# Substitutions in a minibinder against a Hungatella helix-turn-helix protein

The target is a DNA-binding helix-turn-helix protein from Hungatella, possibly just one domain of it.

Target sequence: MGKNRIYSLRRQKKIPQALLGDLLGVSQQTVSKIESQPIPDISSELLCRIADYFGVTADYLMERSEQSCDFNFADMDPREIGECLTPADKKMWLEMGIRLAGNEFMAKHKKKSGK

Starting binder: SAELQRQIRRILQQMQRLARQIDRMFDALDADNQREMAAARKKGKAGRARMRRIKRRLYRDWWKMVRDLRREFRALARRFNAVARRLVAAKRAS

The predicted pose of the binder on its target:
Amino acid sequence: MGKNRIYSLRRQKKIPQALLGDLLGVSQQTVSKIESQPIPDISSELLCRIADYFGVTADYLMERSEQSCDFNFADMDPREIGECLTPADKKMWLEMGIRLAGNEFMAKHKKKSGK
Amino acid sequence: SAELQRQIRRILQQMQRLARQIDRMFDALDADNQREMAAARKKGKAGRARMRRIKRRLYRDWWKMVRDLRREFRALARRFNAVARRLVAAKRAS
């Protein structure tokens, strides 16, 4: 029914399908087809390029994982870590966690590049 | 364990530097792509075909660099977790 995770990531970055096609080496029509599939039927090479562009794992794109990156903060209780860090290190650590968990690289890049 | 906290700070600083480098590479790619698309519009079919070939090669090299930097970022994140586990364990033992 809905669009897949590639569609969602492209929309979050607010780039047109034609530009994503240029970056991936495929046509806009191919991007549209890929985005409409519940699970993309694409080569592993293309899947890896998409994953690299958006900064996510291939497993996330294929909906085999809910984590968009391979860094797993669930290893430890965040409060226990925070209690052991200086205030400056805690602030830096929380920023990095947001970037890893929420594809902040893409959101920060878009915010910096656009309005 | 002041040493463990020092290691944590170094890892976080390295992660922050890599994240900024990745941001800069995306900014540069977007700017280059916009310039090349505008130039290709002015050169017609033959120019657009040539530009696509050039862009595919440049994007391949660019993607390799971004992928390597992201791999390093994830490796630093794993090292952070290993050191953080030791720091929390040391606090629990006290």

All structures and outcomes here come from computation, and none has been measured.

## R67K, F73D and N81D

The starting binder, our working design, has no reliable pose, so the partners of its second-helix Arg67, Phe73 and Asn81 are unknown. Is the mutant with R67K, F73D and N81D worth pursuing?

No, it is predicted to bind worse. Its pose is also uncertain, leaving no contacts to explain the loss.

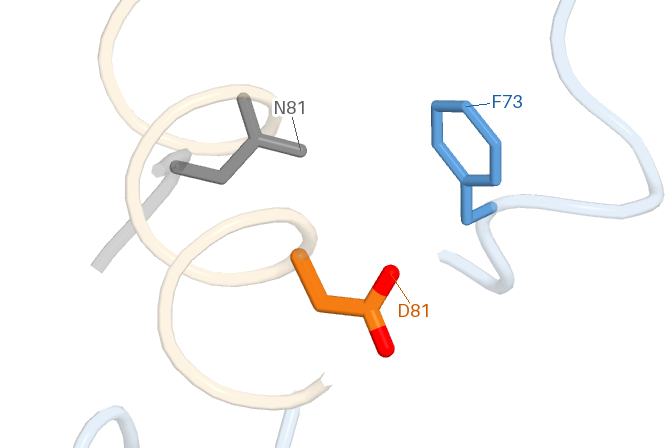
N81D near target Phe73, with the old binder laid onto the new pose (old side chain gray, new one orange, target residues blue). In every panel, a dashed line is a polar contact in that particular model; a bond that most other predictions lack is treated as absent in the text.

## F80W, A84H and K91E

Phe80, Ala84 and Lys91 lie along the same binder helix, with no known partners. Where do F80W, A84H and K91E leave the mutant relative to the working design?

Behind it in predicted binding, and still without a dependable pose. Added bulk or reversed charge could be responsible.

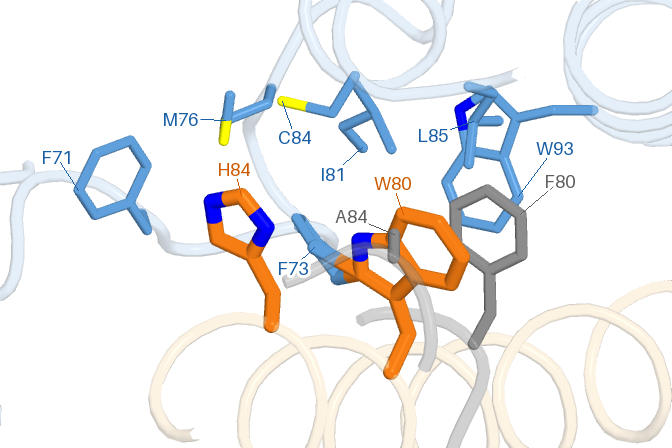
F80W and A84H among target Phe71, Met76, Ile81 and Trp93.

## R67K

Does the binder bind better with R67K alone, which keeps the positive charge?

No, predicted binding is about the same, and the pose stays unresolved. The first mutant's loss therefore probably comes from F73D, N81D or both.

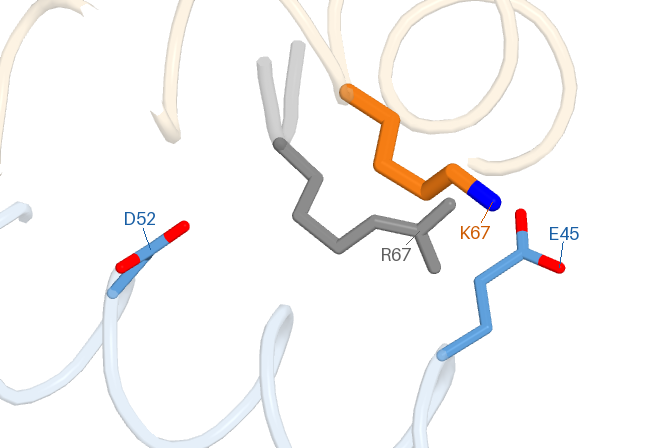
R67K with target Glu45 and Asp52.

## R9E, R67E and N81D

R9E in the first helix and R67E and N81D in the second make the binder more acidic, at positions with no established contacts. Does binding go down?

Yes, it is predicted to drop. Repulsion from acidic target residues is conceivable, but no trustworthy pose supports this.

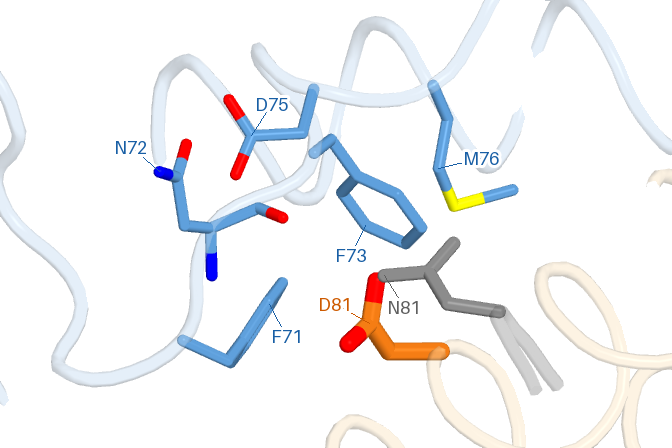
N81D with target Phe71, Asn72 and Asp75.

## A84Y

A84Y replaces the binder's small Ala84, its neighbors still unknown, with an aromatic residue. Does it compromise recognition?

Yes, in the prediction it does. The pose remains uncertain, though both rings tried here appear in weaker mutants, suggesting limited room.

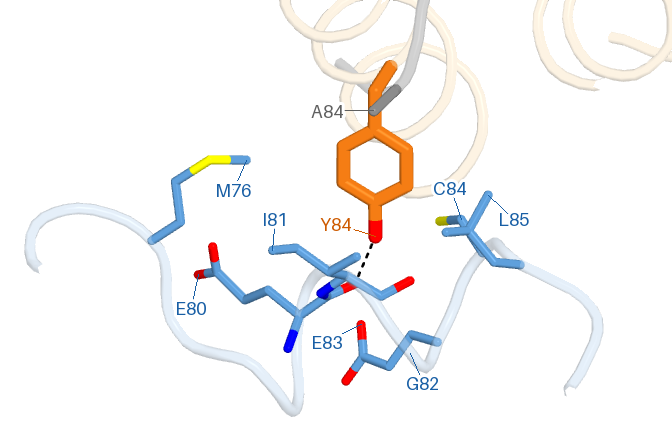
A84Y with target Met76, Ile81 and Cys84.

## V88Q

V88Q makes the binder's nonpolar Val88, also without known partners, longer and polar. Is this mutant worth pursuing?

No, its computed binding is worse. The position may need a hydrophobic side chain, although no settled pose shows why.

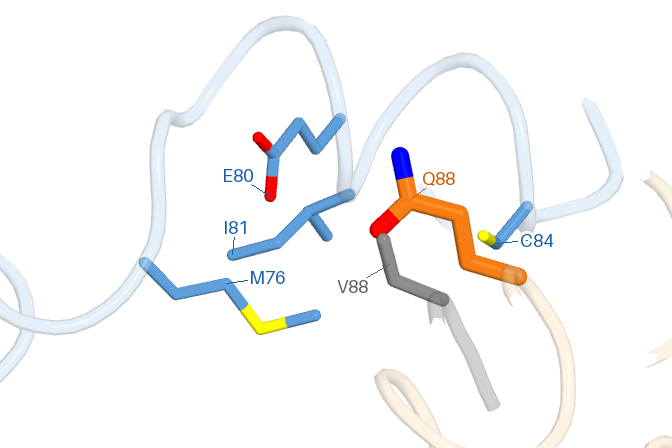
V88Q with target Met76, Glu80, Ile81 and Cys84.

## Q5H

Gln5, near the start of the binder's first helix, has no assignable contacts. Where does the Q5H mutant stand against the working design?

Ahead in predicted binding, so it becomes the working design. A credible pose emerges, with His5 grazing target Cys84, Thr86 and Asp89. The ring may help seat this end of the helix, but such light contacts hardly explain the gain.

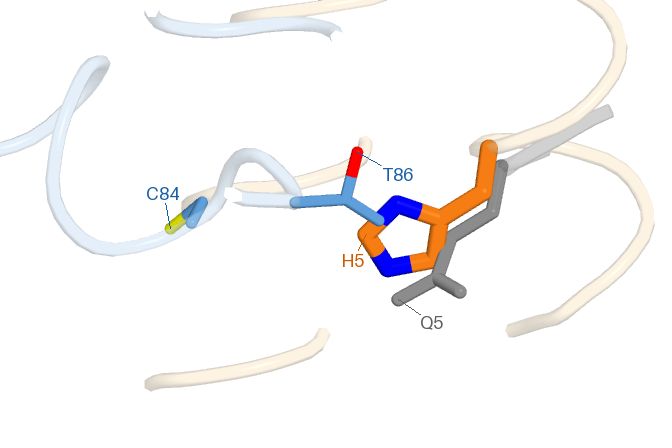
Q5H with target Cys84 and Thr86.

## K55E, R74K and R92F

In the binder's second helix, Lys55 brushes target Asp22, while Arg74 and Arg92 form salt bridges with target Asp70 and Glu80, respectively. Is binding better with K55E, R74K and R92F?

No, it is predicted to be worse, and the pose becomes unreliable again. Poorer charge matching is plausible, since acidic target residues lose positive partners, but no single substitution can be blamed.

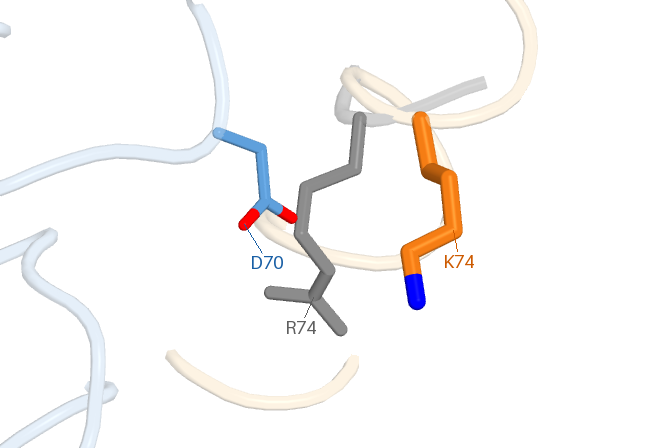
R74K near target Asp70, with the mutant laid onto the earlier design's pose.

## F26V

Phe26 in the binder's first helix rests against target Tyr53. If we introduce F26V, does binding go down?

No, it is predicted to go up, and F26V is kept. Val26 only skims target Lys13 and Tyr53, but binder Asp30 now packs against Tyr53, and the backbone of binder Ala19 hydrogen-bonds to target Arg99. Binder Arg70 loses contact with target Gly55. The smaller side chain may let its neighbors settle closer.

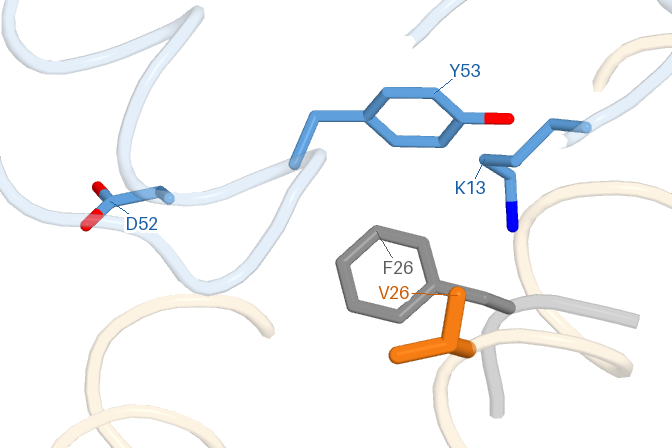
F26V with target Lys13, Asp52 and Tyr53.

## Q13D, D23S and N33D

Along the binder's first helix, Gln13 lies against target Met92, Asp23 forms a salt bridge with target Arg99, and Asn33 meets target Asp22 and Leu23. Do Q13D, D23S and N33D compromise recognition?

Yes, predicted recognition suffers. The pose shifts: Asp13 and Ser23 scarcely reach the old partners, Asp33 grazes target Ile15 and Leu19, and binder Asp30 leaves target Tyr53. New packing elsewhere apparently cannot offset the lost salt bridge and the acids introduced beside nonpolar or acidic surface.

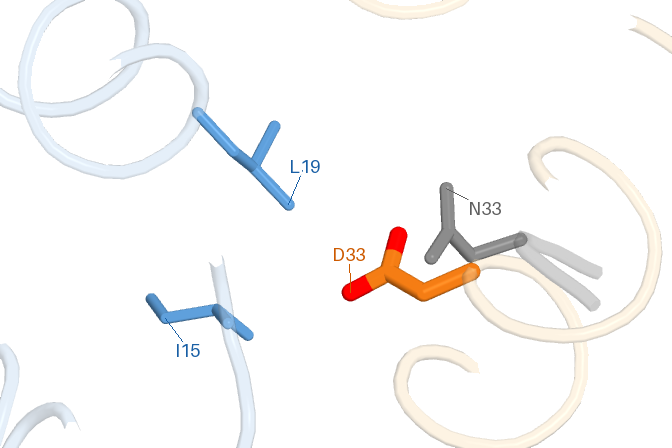
N33D near target Ile15 and Leu19, with the old binder laid onto the new pose.

## R85L

Arg85 in the binder's second helix forms a salt bridge with target Asp75 and leans on target Met76. Is the R85L mutant worth pursuing?

Not for binding, which is predicted to be essentially unchanged, so Arg85 stays. Leu85 finds no lasting partner, and minor contacts change elsewhere. This salt bridge seems dispensable, perhaps because water competes for its charges.

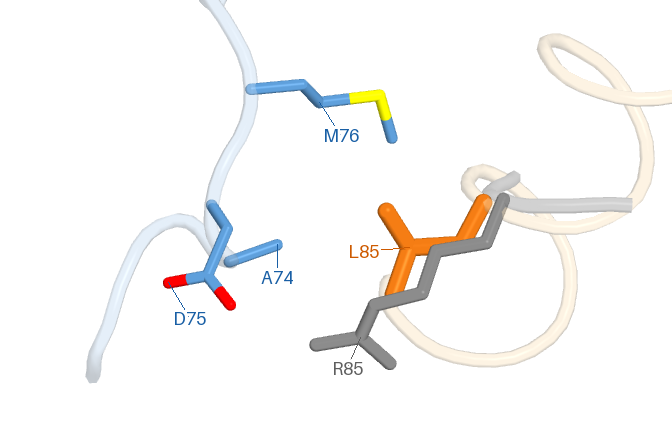
R85L with target Ala74, Asp75 and Met76.

## V66M

Val66 in the binder's second helix makes no consistent target contact. Where does V66M place the mutant relative to the working design?

Ahead in computed binding, and V66M is carried forward. Met66 reaches target Asp52, binder Trp63 moves from Asp52 to target Leu24 and Arg49, and binder Leu29 meets target Leu23. Binder Arg56 also leaves the like-charged target Arg49. Better packing and less repulsion probably both contribute.

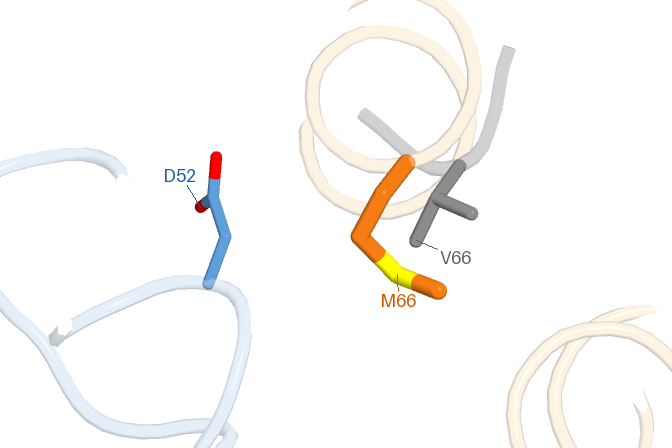
V66M with target Asp52.

## R74Q

Binder Arg74 both packs against target Asp70 and forms a salt bridge with it. Does the binder bind better with R74Q?

No, the model has it binding worse. Gln74 keeps the packing but loses the salt bridge, so the charge appears to matter. The earlier mutant containing R74K kept that charge and also fell behind, but carried other substitutions.

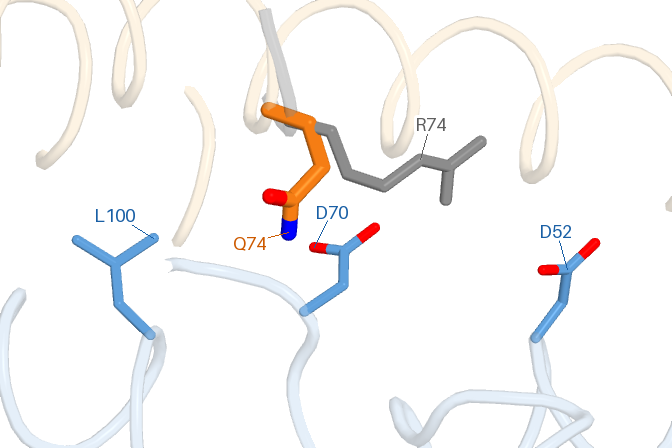
R74Q with target Asp52, Asp70 and Leu100.

## A19S, F73V and A77I

Binder Ala19 sits against target Met96, binder Phe73 covers target Met96 and Leu100, and binder Ala77 lightly touches target Asp70 and Phe71. If we introduce A19S, F73V and A77I, does binding go down?

Yes, the predicted drop is large. Ser19 hydrogen-bonds to target Arg99, but Val73 retains only Leu100. Ile77 packs against target Phe71, while binder Phe80 loses that partner. Shrinking one hydrophobic residue and enlarging another may spoil the fit.

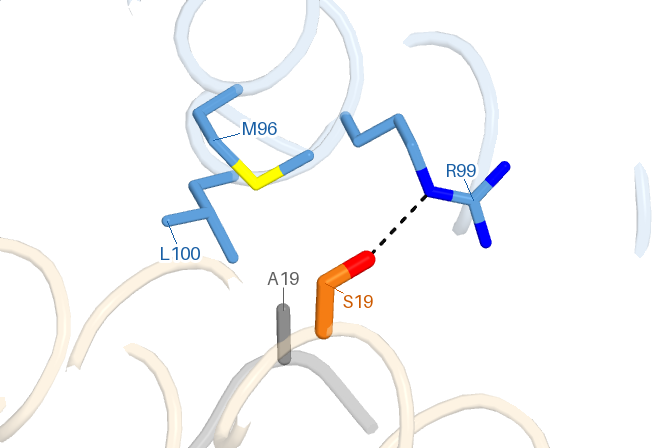
A19S near target Met96, Arg99 and Leu100, with the old binder laid onto the new pose.

## R10A, Q16L and A19S

In the binder's first helix, Arg10 has no steady partner, Gln16 contacts target Met92, and Ala19 contacts target Met96. Do R10A, Q16L and A19S compromise recognition?

No, predicted recognition improves, and all three join the working design. Ala10 makes no stable contact, Leu16 spreads across target Met92, Glu95 and Met96, and Ser19 again hydrogen-bonds to target Arg99. Binder Arg20 gains a salt bridge with target Glu95.

Leucine suits a methionine-rich surface, though the credit cannot be divided. The result also suggests that the previous mutant's loss owes more to F73V or A77I than to A19S.

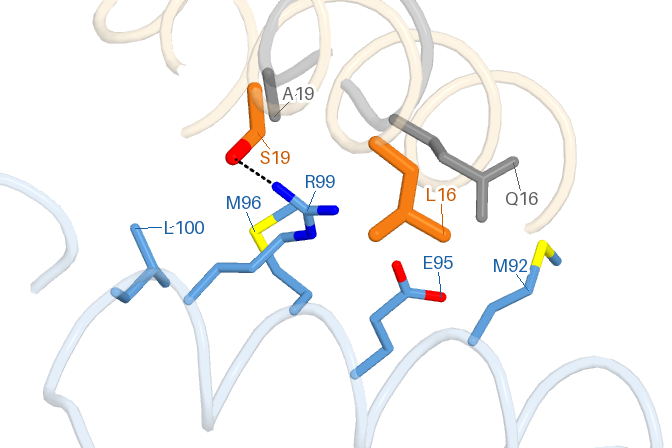
Q16L and A19S with target Met92, Glu95, Met96 and Arg99.

## L12F

Leu12 in the binder's first helix nestles against target Met92 and Trp93. Is the L12F mutant worth pursuing?

No, it is predicted to bind far worse. Phe12 additionally reaches target Leu85, Asp89 and Met96, but the pose shifts. Binder Met15, Val26 and Leu29 lose target Phe71, Tyr53 and Leu23, respectively, while new contacts form with target Lys14. The ring is probably too bulky, gaining local contact at the expense of the wider fit.

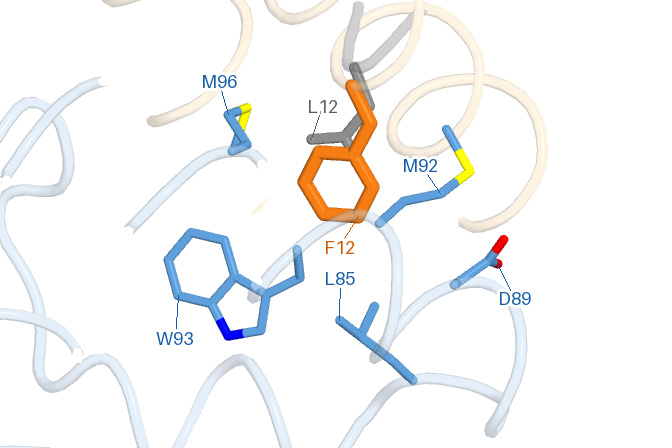
L12F with target Leu85, Asp89, Met92, Trp93 and Met96.

## R70L, R74N and F80V

Binder Arg70 hydrogen-bonds to the backbone of target Asp52, binder Arg74 pairs with target Asp70, and binder Phe80 packs against target Phe71, Ile81 and Trp93. Where do R70L, R74N and F80V leave the mutant?

Far behind the working design in predicted binding. The pose moves, Leu70 has no stable partner, Asn74 touches target Phe71 instead, and Val80 keeps only Trp93. Losing polar anchors and aromatic packing together probably explains the fall, though their shares are unknown.

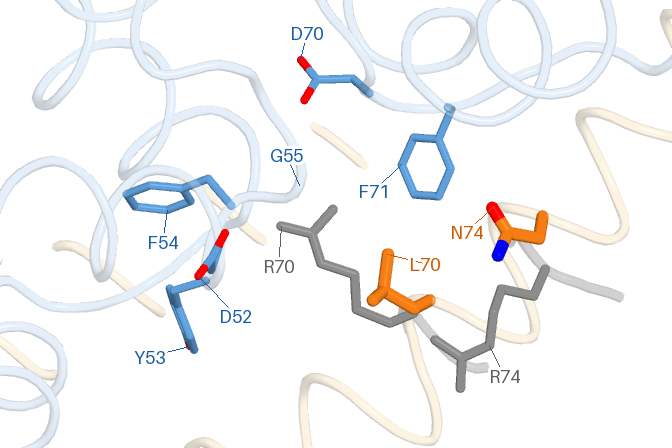
R70L and R74N with target Asp52, Phe71 and Asp70.

## The resulting design

The best design carries Q5H, R10A, Q16L, A19S, F26V and V66M. It is predicted to bind far better than the start, with a confidently modelled interface.

Final binder: SAELHRQIRAILQQMLRLSRQIDRMVDALDADNQREMAAARKKGKAGRARMRRIKRRLYRDWWKMMRDLRREFRALARRFNAVARRLVAAKRAS

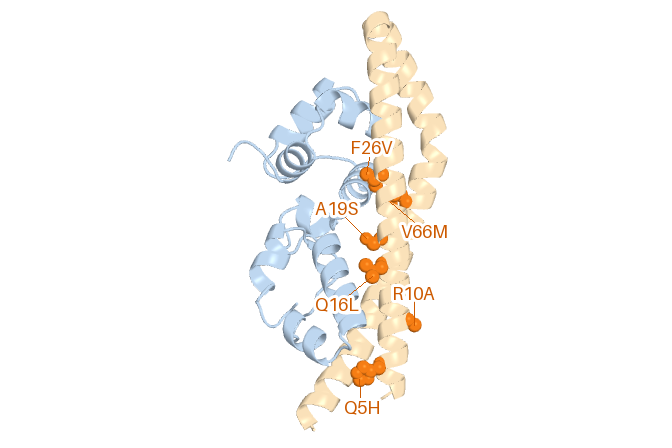
The final complex, with the target pale blue, the binder pale orange and side chains that differ from the start as orange spheres.

## What this target wants from a binder

The predictions favor well-fitted hydrophobic side chains over the target's Phe71, Ile81, Met92, Trp93, Met96 and Leu100. The binder supplies Leu12, Met15, Leu16, Phe73 and Phe80 there, with small alanines at 77 and 84 and a nonpolar Val88 alongside. Near target Asp52 and Tyr53, they favor a compact Val26 and a longer Met66 beside Trp63. They also favor His5, which in the final model hydrogen-bonds to the backbone of target Cys84.

Around this packing, the favored design matches charges. Binder Arg74 with target Asp70 has the most direct support. Binder Arg9, Arg20 and Arg92 pair with target Asp89, Glu95 and Glu80, and binder Ser19 and Asp23 engage target Arg99, though none is tested alone. The salt bridge from binder Arg85 appears optional.

The predictions argue against aromatic rings at binder positions 12 and 84, glutamine at 88 and loss of the charge at 74. On evidence from combined substitutions only, they also disfavor shrinking binder Phe73 or Phe80 and adding acids near the target's acidic or nonpolar patches.